# Side-chain choices in a minibinder against an excisionase-family protein

How does a small helical protein grip a surface whose hydrophobic side chains are mixed with small residues and bordered by charges? That is the problem posed by this site on a bacterial DNA binding domain-containing protein of the excisionase family. Two helical stretches and their adjoining loops present nonpolar patches to cover, along with polar groups that need either water or a partner.

Target sequence: MEQYTVEQAAAVLGLHVKTVRNYVRDGRLPAVRVGKRYRIAKDDLAALAGMPPDEAIAPRRAEVSCIVQVDGLSRPELDRVSTMVLGALSGRPSGLRVEFVYDEERAHLKIIVLGGLEESAQVLRVIDALVKE

Starting binder sequence: DRAIDNIKELIEIAIEILDRYVKIIGDKEVARRFERLKEEYKKAKTLKEFYKVFDEMEALIKEARKIEKELKARNQ

The predicted pose of the binder on its target:
């Protein structure tokens, strides 16, 4: 079990020691007193690091909104694409939205992908591998 | 060589998917079939053999998805 001193926590958070001491005093950062010093659990420090109130550094975020159109798929190939794409997303904590829209008149499959960059790239990789034959 | 590289990429994707499903669904038969298919992949040398492995892995993914849906329905 990893524990941190106030000084170590300040270094990890990129905050002044006084600021971290205030967080402990105010109850915003749980700590256990051992002798003259506070010990801060790794999980509690990680929770605070996720929401620094005074000097927040916004994480860089990228979002994807794309439509992949695939032409000339037979019904079994369409089934394979949906199987592999949906399988690739299963079991992951993901906010990615994927919709399949098939236009039988024009033989166009549209795959609508909305969400995070990394997850979308994985879906695009799967689609690319499947359509290369 | 390009065809073999491509089918190997598809098989690697299928393995990633099945690794997760085996952990999620806990089904012993799916796990046994998955291990057998991974051994067949290691032994495969021809394009025909690689396609056979991939086809069987796709079928196993379909089975695993069906089991997952059944488990989720029970938990509702």
């Amino acid at each position: 079990m990893e524990q941190y001193t106030v000084e170590q926590a300040a270094a990890v958070l990129g905050l002044h020691v006084k600021t971290v001491r205030n967080y402990v005093r105010d109850g915003r950062l749980p700590a256990v007193r051992v002798g003259k010093r506070y010990r801060i659990a790794k999980d509690d420090l990680a929770a605070l690091a996720g929401m620094p109130p005074d000097e927040a550094i916004a994480p860089r975020r990228a979002e994807v909104s794309c439509i992949v159109q695939v032409d000339g798929l037979s019904r079994p190939e369409l089934d394979r694409v949906s199987t592999m794409v949906l399988g690739a997303l299963s079991g992951r904590p993901s906010g990615l939205r994927v919709e399949f829209v098939y236009d039988e008149e024009r033989a166009h499959l549209k795959i609508i992908v909305l969400g995070g960059l990394e997850e979308s790239a994985q879906v695009l990789r799967v689609i690319d591998a499947l359509v290369k034959e | 060589d390009r065809a073999i590289d491509n089918i190997k990429e598809l098989i690697e994707i299928a393995i990633e998917i099945l690794d997760r499903y085996v952990k999620i669904i806990g089904d012993k038969e799916v796990a046994r079939r998955f291990e057998r298919l991974k051994e067949e992949y290691k032994k495969a040398k021809t394009l025909k053999e690689f396609y056979k492995v991939f086809d069987e892995m796709e079928a196993l993914i379909k089975e695993a998805r069906k089991i997952e849906k059944e488990l989720k329905a029970r938990n509702q």

The 76-residue binder meets the site with helices 1 and 3, and every residue numbered 79 or higher belongs to the target. All structures and binding effects described here are inferred by computation, not observed in experiments. Each mutant is compared with the parent, meaning the best design so far, and its substitutions carry forward only if it becomes the new parent.

1. I13F enlarges a helix 1 residue that packs against the target's Met84, Arg125 and Val126. The substitution is predicted to be neutral, and the parent stays. Phe13 keeps Arg125 and Val126 but loses Met84, and the binder's Asn6 gives up a hydrogen bond to the Glu133 backbone. The position seems to accept a larger hydrophobic group without profiting from it.

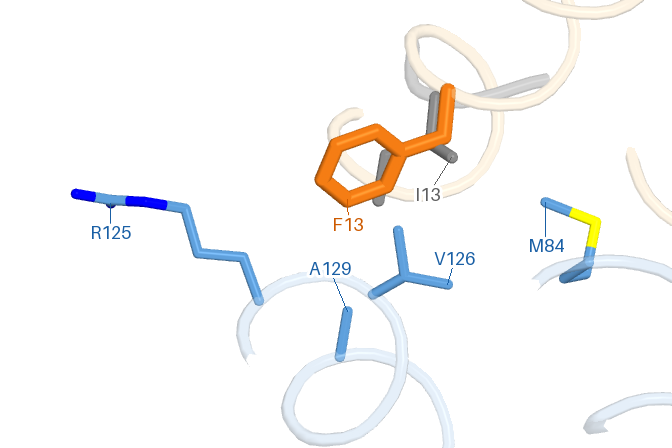
I13F beside Met84, Arg125, Val126 and Ala129, with the old side chain gray, the new one orange and target residues blue. These views use one predicted model apiece and draw its polar contacts as dashes; a bond that most other predictions lack is treated as absent in the text.

2. R20F replaces a helix 1 arginine that hydrogen-bonds to the target backbone at Gly87, Ala88 and Ser90 while lying against the like-charged Arg92. The mutant scores far below the parent and has no reliable modelled pose. Phenylalanine removes the charge repulsion, but its ring cannot donate those hydrogen bonds, which probably matter more.

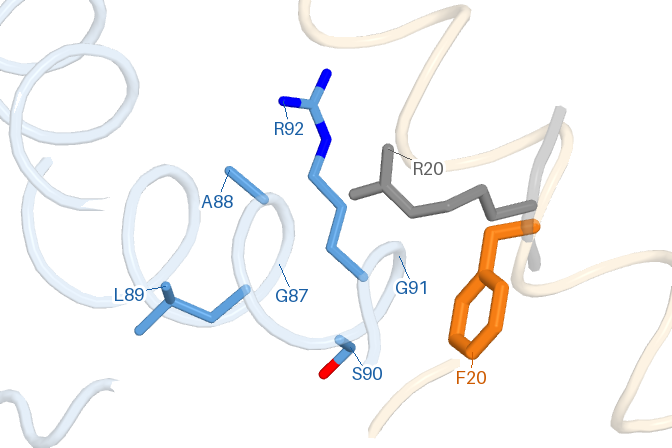
R20F beside the target segment from Gly87 to Arg92.

3. F54L shrinks a helix 3 residue that rests on the target's Arg80 and Met84. The change is predicted to be deleterious. Leu54 touches Arg80 but no longer Met84, suggesting that the ring's reach is useful. Elsewhere, the binder's Glu58 gains contact with Thr83 and Asn6 loses its hydrogen bond.

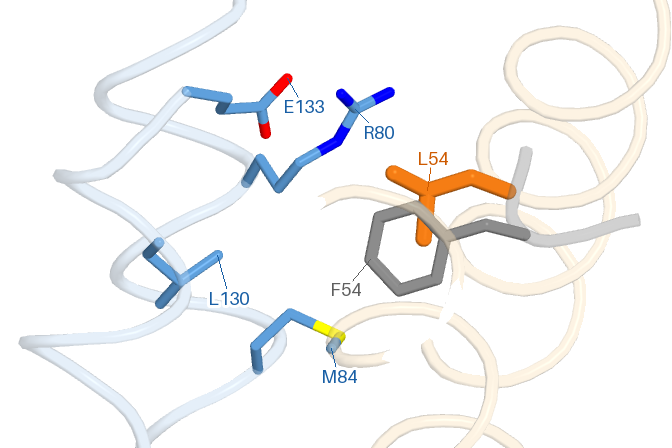
F54L with target residues Arg80, Met84, Leu130 and Glu133.

4. R20W puts tryptophan in place of the arginine that bonds to the target backbone around Ala88. This mutant falls far below the parent, and its placement is uncertain. The indole has a hydrogen-bond donor, but a rigid, bulky ring is probably a poor substitute for several donors on a flexible arm.

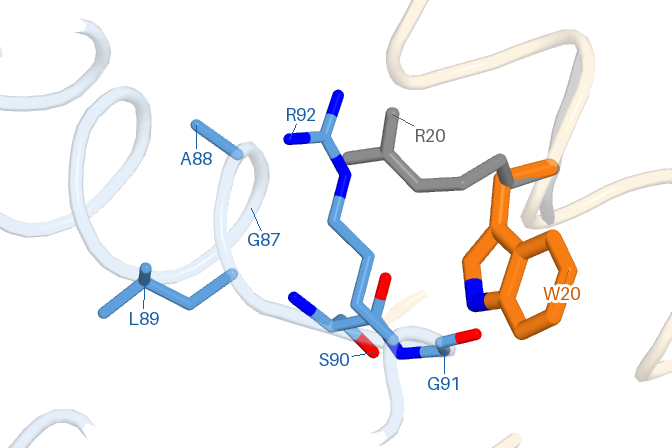
R20W overlaid on the parent's pose, near target residues Gly87 to Arg92.

5. I17R and R65F alter both contact helices: Ile17 lies against the target's Gly87 and Ala88, and Arg65 against Leu86. The pair is predicted to be strongly deleterious, with no dependable bound arrangement. Forcing a long, charged side chain against such small residues is a plausible cause, although the two effects cannot be separated.

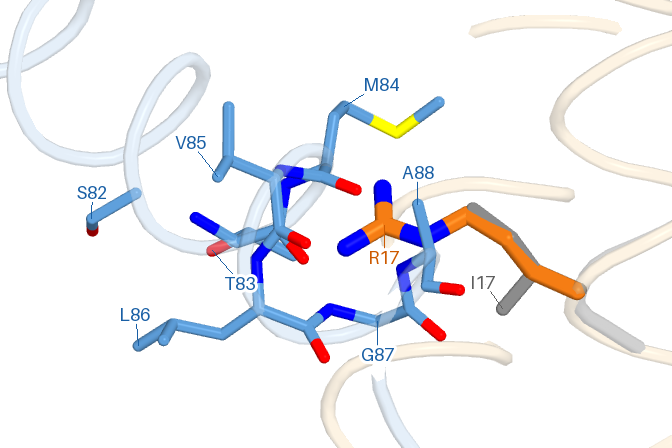
I17R overlaid on the parent's pose, beside target residues Ser82 to Ala88.

6. I61Y introduces a phenol ring where isoleucine on helix 3 meets the target's Thr83 and Met84. The mutant ranks far below the parent. No trustworthy complex emerges, so one can only infer that tyrosine is too large for the space or buries its hydroxyl without a partner.

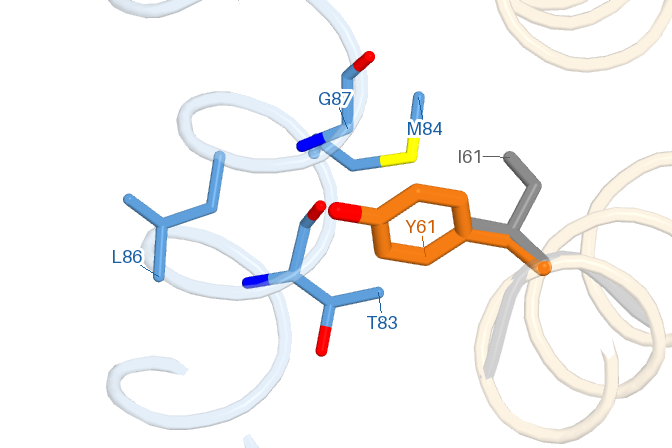
I61Y overlaid on the parent's pose, with target residues Thr83, Met84, Leu86 and Gly87.

7. N6F changes an asparagine early in helix 1 that touches the target's Lys132 and hydrogen-bonds to the Glu133 backbone. The predicted effect is strongly deleterious, and the binder cannot be placed with confidence. Since the neutral I13F mutant also loses that bond, the likelier problem is a large nonpolar ring among charged residues.

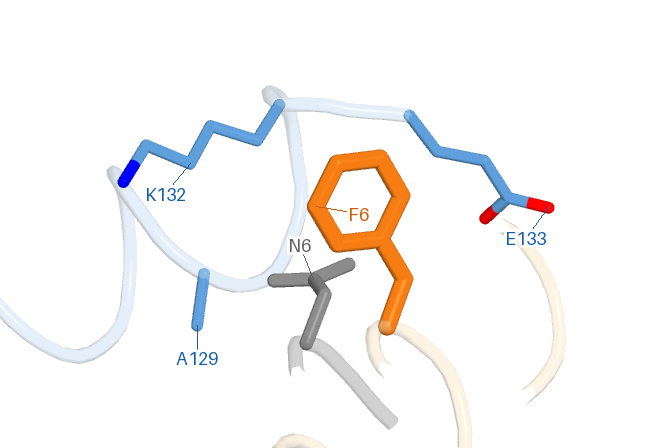
N6F with target residues Ala129, Lys132 and Glu133.

8. L10E places a carboxylate where leucine on helix 1 covers the target's Ala129 and Leu130. It scores far below the parent and yields no convincing pose. A charge pressed against these nonpolar side chains would shed water without gaining a partner, which probably explains the penalty.

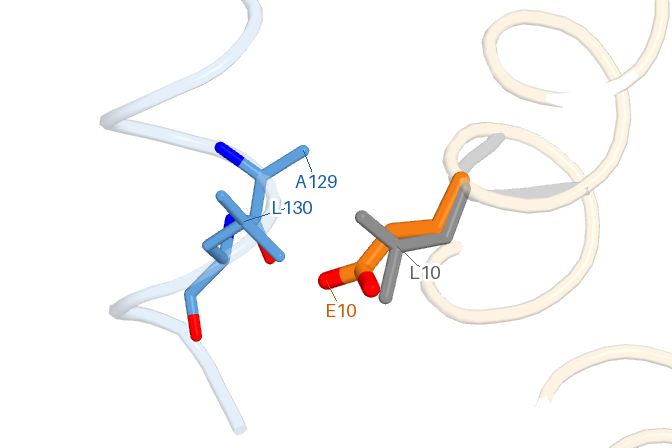
L10E overlaid on the parent's pose, beside target residues Ala129 and Leu130.

9. R65N shortens the helix 3 residue that leans on the target's Leu86. The substitution is predicted to be neutral and is not kept. Asn65 makes no persistent contact with the target, and the Asn6 hydrogen bond disappears. Arginine apparently contributes little here.

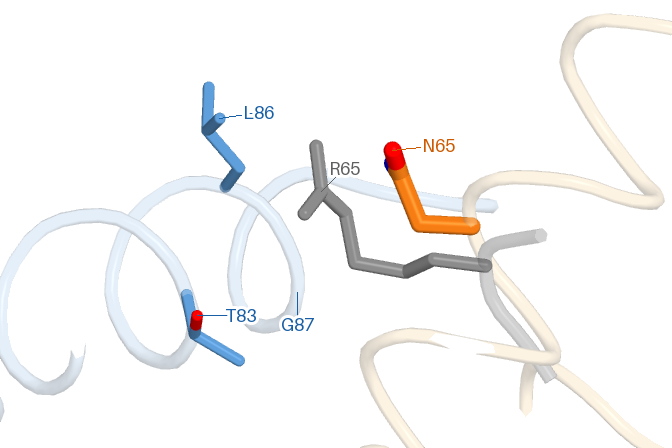
R65N with target residues Thr83, Leu86 and Gly87.

10. R20P exchanges the arginine that bonds to the target's Gly87, Ala88 and Ser90 for proline. The mutant scores below the parent. Pro20 only grazes Gly91, and both the arginine's hydrogen bonds and that of Asn6 are gone. Proline can strain a helix, yet it costs less than either aromatic residue, so bulk may add its own penalty here.

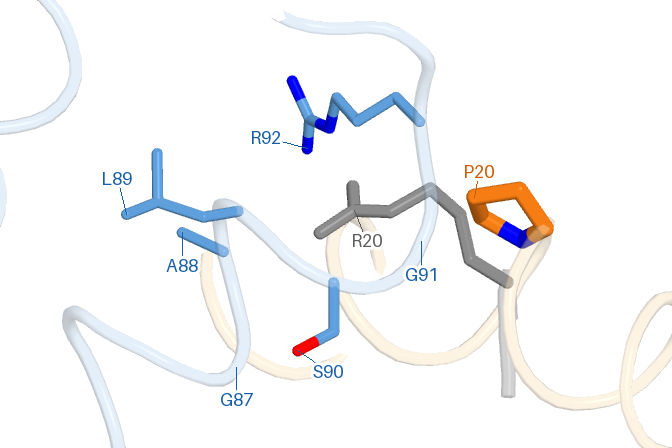
R20P alongside target residues Gly87 to Arg92.

11. F54I and K62M come together on helix 3. Phe54 contacts the target's Arg80 and Met84, while Lys62 forms a salt bridge with Asp79 and touches Thr83. The combination is predicted to be strongly deleterious, leaving the bound geometry unresolved. F54L suggests that losing the ring contributes, but the share due to Met62 is unknown.

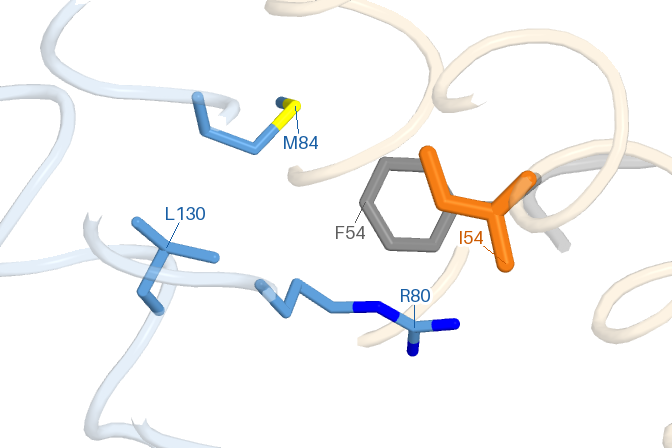
F54I with target residues Arg80, Met84 and Leu130.

12. A14L and I17L modify adjacent turns of helix 1, where Ala14 just brushes the target's Met84 and Ile17 sits on Gly87 and Ala88. The mutant lands far below the parent, without a well-defined complex. Added bulk at 14 or altered branching at 17 may prevent the helices from approaching closely.

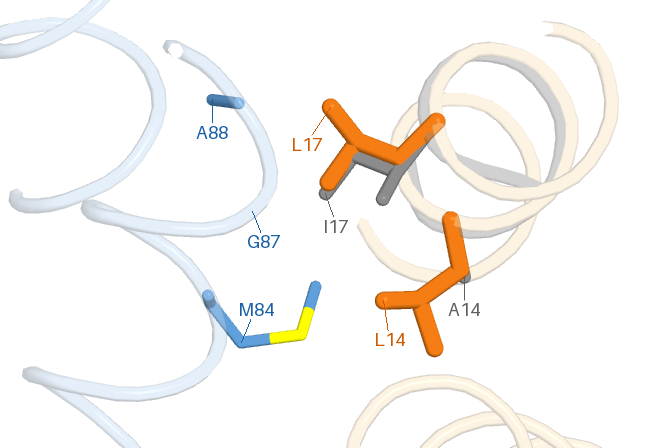
A14L and I17L overlaid on the parent's pose, with target residues Met84, Gly87 and Ala88.

13. Y51R replaces a helix 3 tyrosine that scarcely reaches the target's Glu133. It is predicted to be strongly beneficial, and this mutant becomes the parent. Arg51 forms a salt bridge with Glu133, and the binder's Leu10 now packs against that glutamate too. The new charge pair apparently outweighs the loss of the Asn6 hydrogen bond and of the contacts that the binder's Glu9 makes with Ala129 and Lys132.

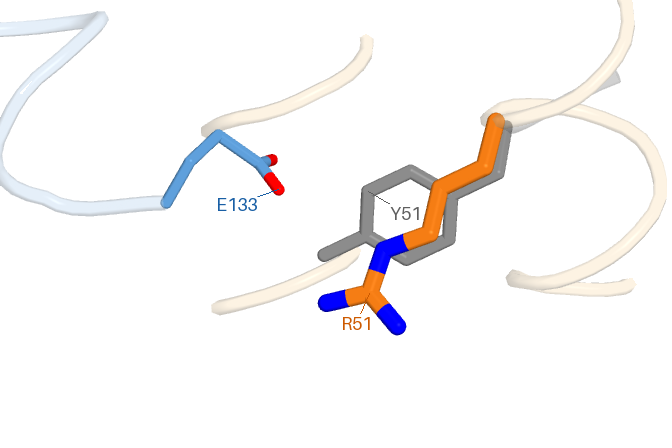
Y51R beside the target's Glu133.

14. K62N shortens a lysine that, in the new parent, rests on the target's Thr83 without the earlier Asp79 salt bridge. The mutant scores below the parent. Asn62 still touches Thr83 and adds a hydrogen bond to it, but the binder's Ile61 loses Met84. The extra polar bond seems not to repay the lost hydrophobic packing.

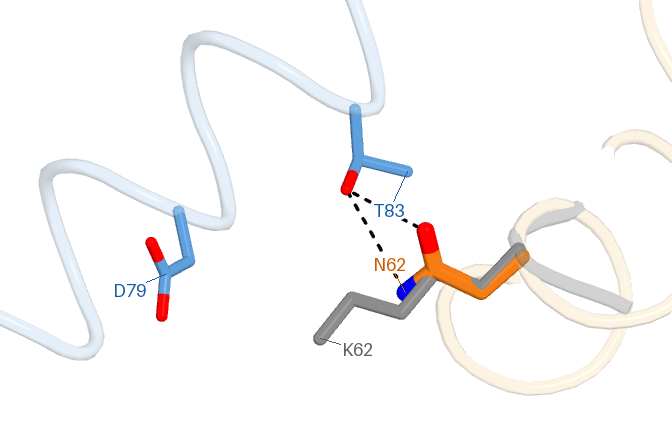
K62N with target residues Asp79 and Thr83.

15. I7V and E58D each remove a carbon. Ile7 on helix 1 lightly touches the target's Glu133, while Glu58 on helix 3 lies against Arg80 and Thr83 and pairs with the arginine's charge. Together they are predicted to be strongly deleterious. Val7 remains marginal, and Asp58 keeps the salt bridge but loses the packing. The binder's Ile13 also loses Arg125, and Ile61 loses Met84. Glutamate's length may matter, though neither substitution is tested alone.

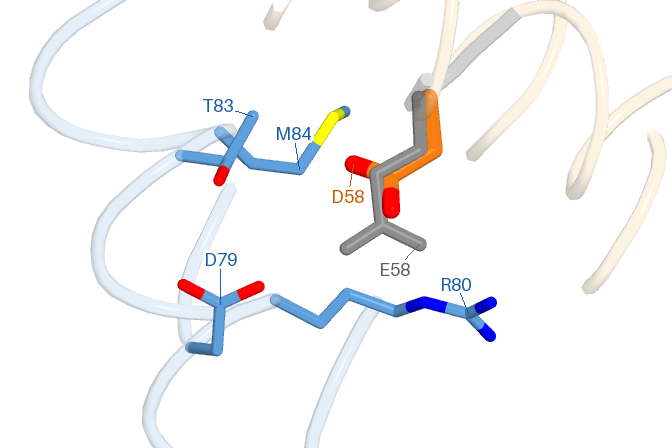
E58D with target residues Asp79, Arg80, Thr83 and Met84.

16. K62I puts a branched hydrophobic residue in place of the lysine lying on the target's Thr83. The result ranks far below the parent. Ile62 hardly reaches Thr83, and Ile61 again parts from Met84. Both single substitutions at 62 are shorter and uncharged, so lysine's reach, its charge or both may help to seat helix 3.

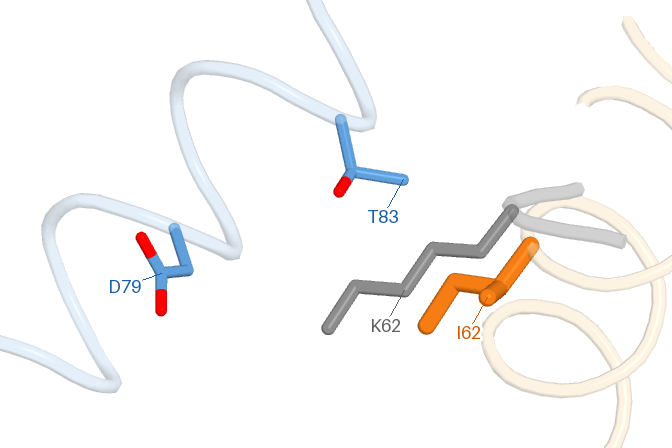
K62I with target residues Asp79 and Thr83.

17. Y21L and R65M replace a helix 1 tyrosine that touches and hydrogen-bonds to the target's Ser90, and the arginine that contacts Leu86. The pair is predicted to be beneficial and is carried forward. Leu21 still packs against Ser90, while Met65 spans Thr83 and Leu86. The binder's Glu9 regains Ala129 and switches its salt bridge from Arg125 to Lys132, and Asn6 loses a hydrogen bond to the Ala129 backbone. Broader nonpolar packing may explain the gain, but neither substitution can be credited alone.

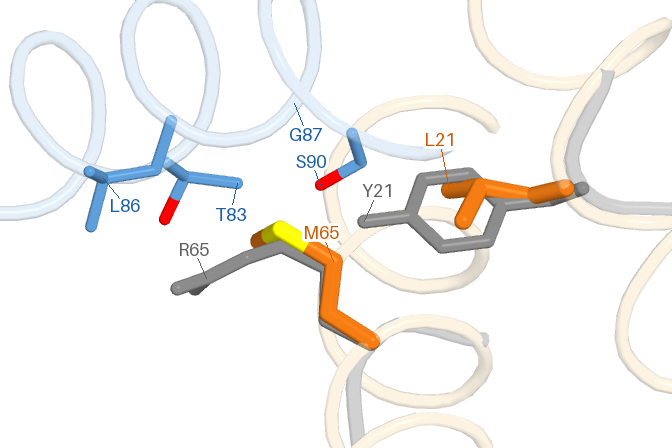
Y21L and R65M with target residues Thr83, Leu86, Gly87 and Ser90.

The best design overall carries Y21L, Y51R and R65M. It scores far above the starting binder, and its interface is modelled with confidence.

Final binder sequence: DRAIDNIKELIEIAIEILDRLVKIIGDKEVARRFERLKEEYKKAKTLKEFRKVFDEMEALIKEAMKIEKELKARNQ

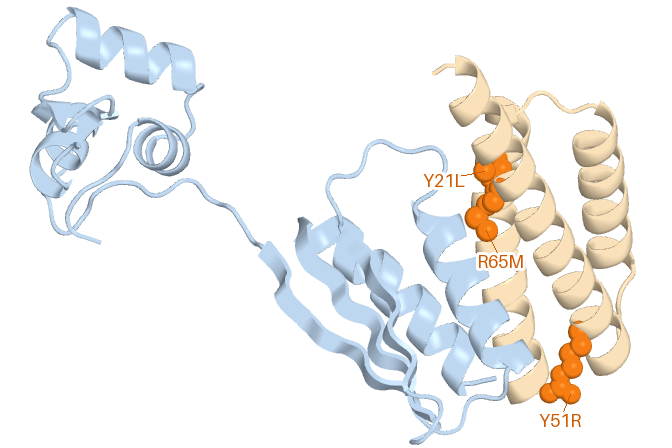
The final complex, with the target pale blue, the binder pale orange and side chains that differ from the start as orange spheres.

The predictions favor a closely fitted hydrophobic center. On helix 1, Leu10 covers the target's Ala129 and Leu130, Ile13 meets Arg125 and Val126, and Ile17 lies over Gly87 and Ala88. On helix 3, the Phe54 ring and the compact Ile61 share the target's Met84. Leu21 and Met65 are favored as a pair at one end of this surface.

Around that center, the predictions favor long, charged binder side chains: Arg20 for the target backbone near Ser90, Arg51 for Glu133, Lys62 against Thr83, and Glu58, alongside Asp55, for Arg80. Positions 13 and 65 allow some variation. The changes to avoid are aromatic rings at 6, 20 and 61, a carboxylate at 10, and shorter side chains at 54 and 62. Changing Ile17, enlarging Ala14 or shortening Glu58 also looks unfavorable, although that evidence comes only from paired substitutions.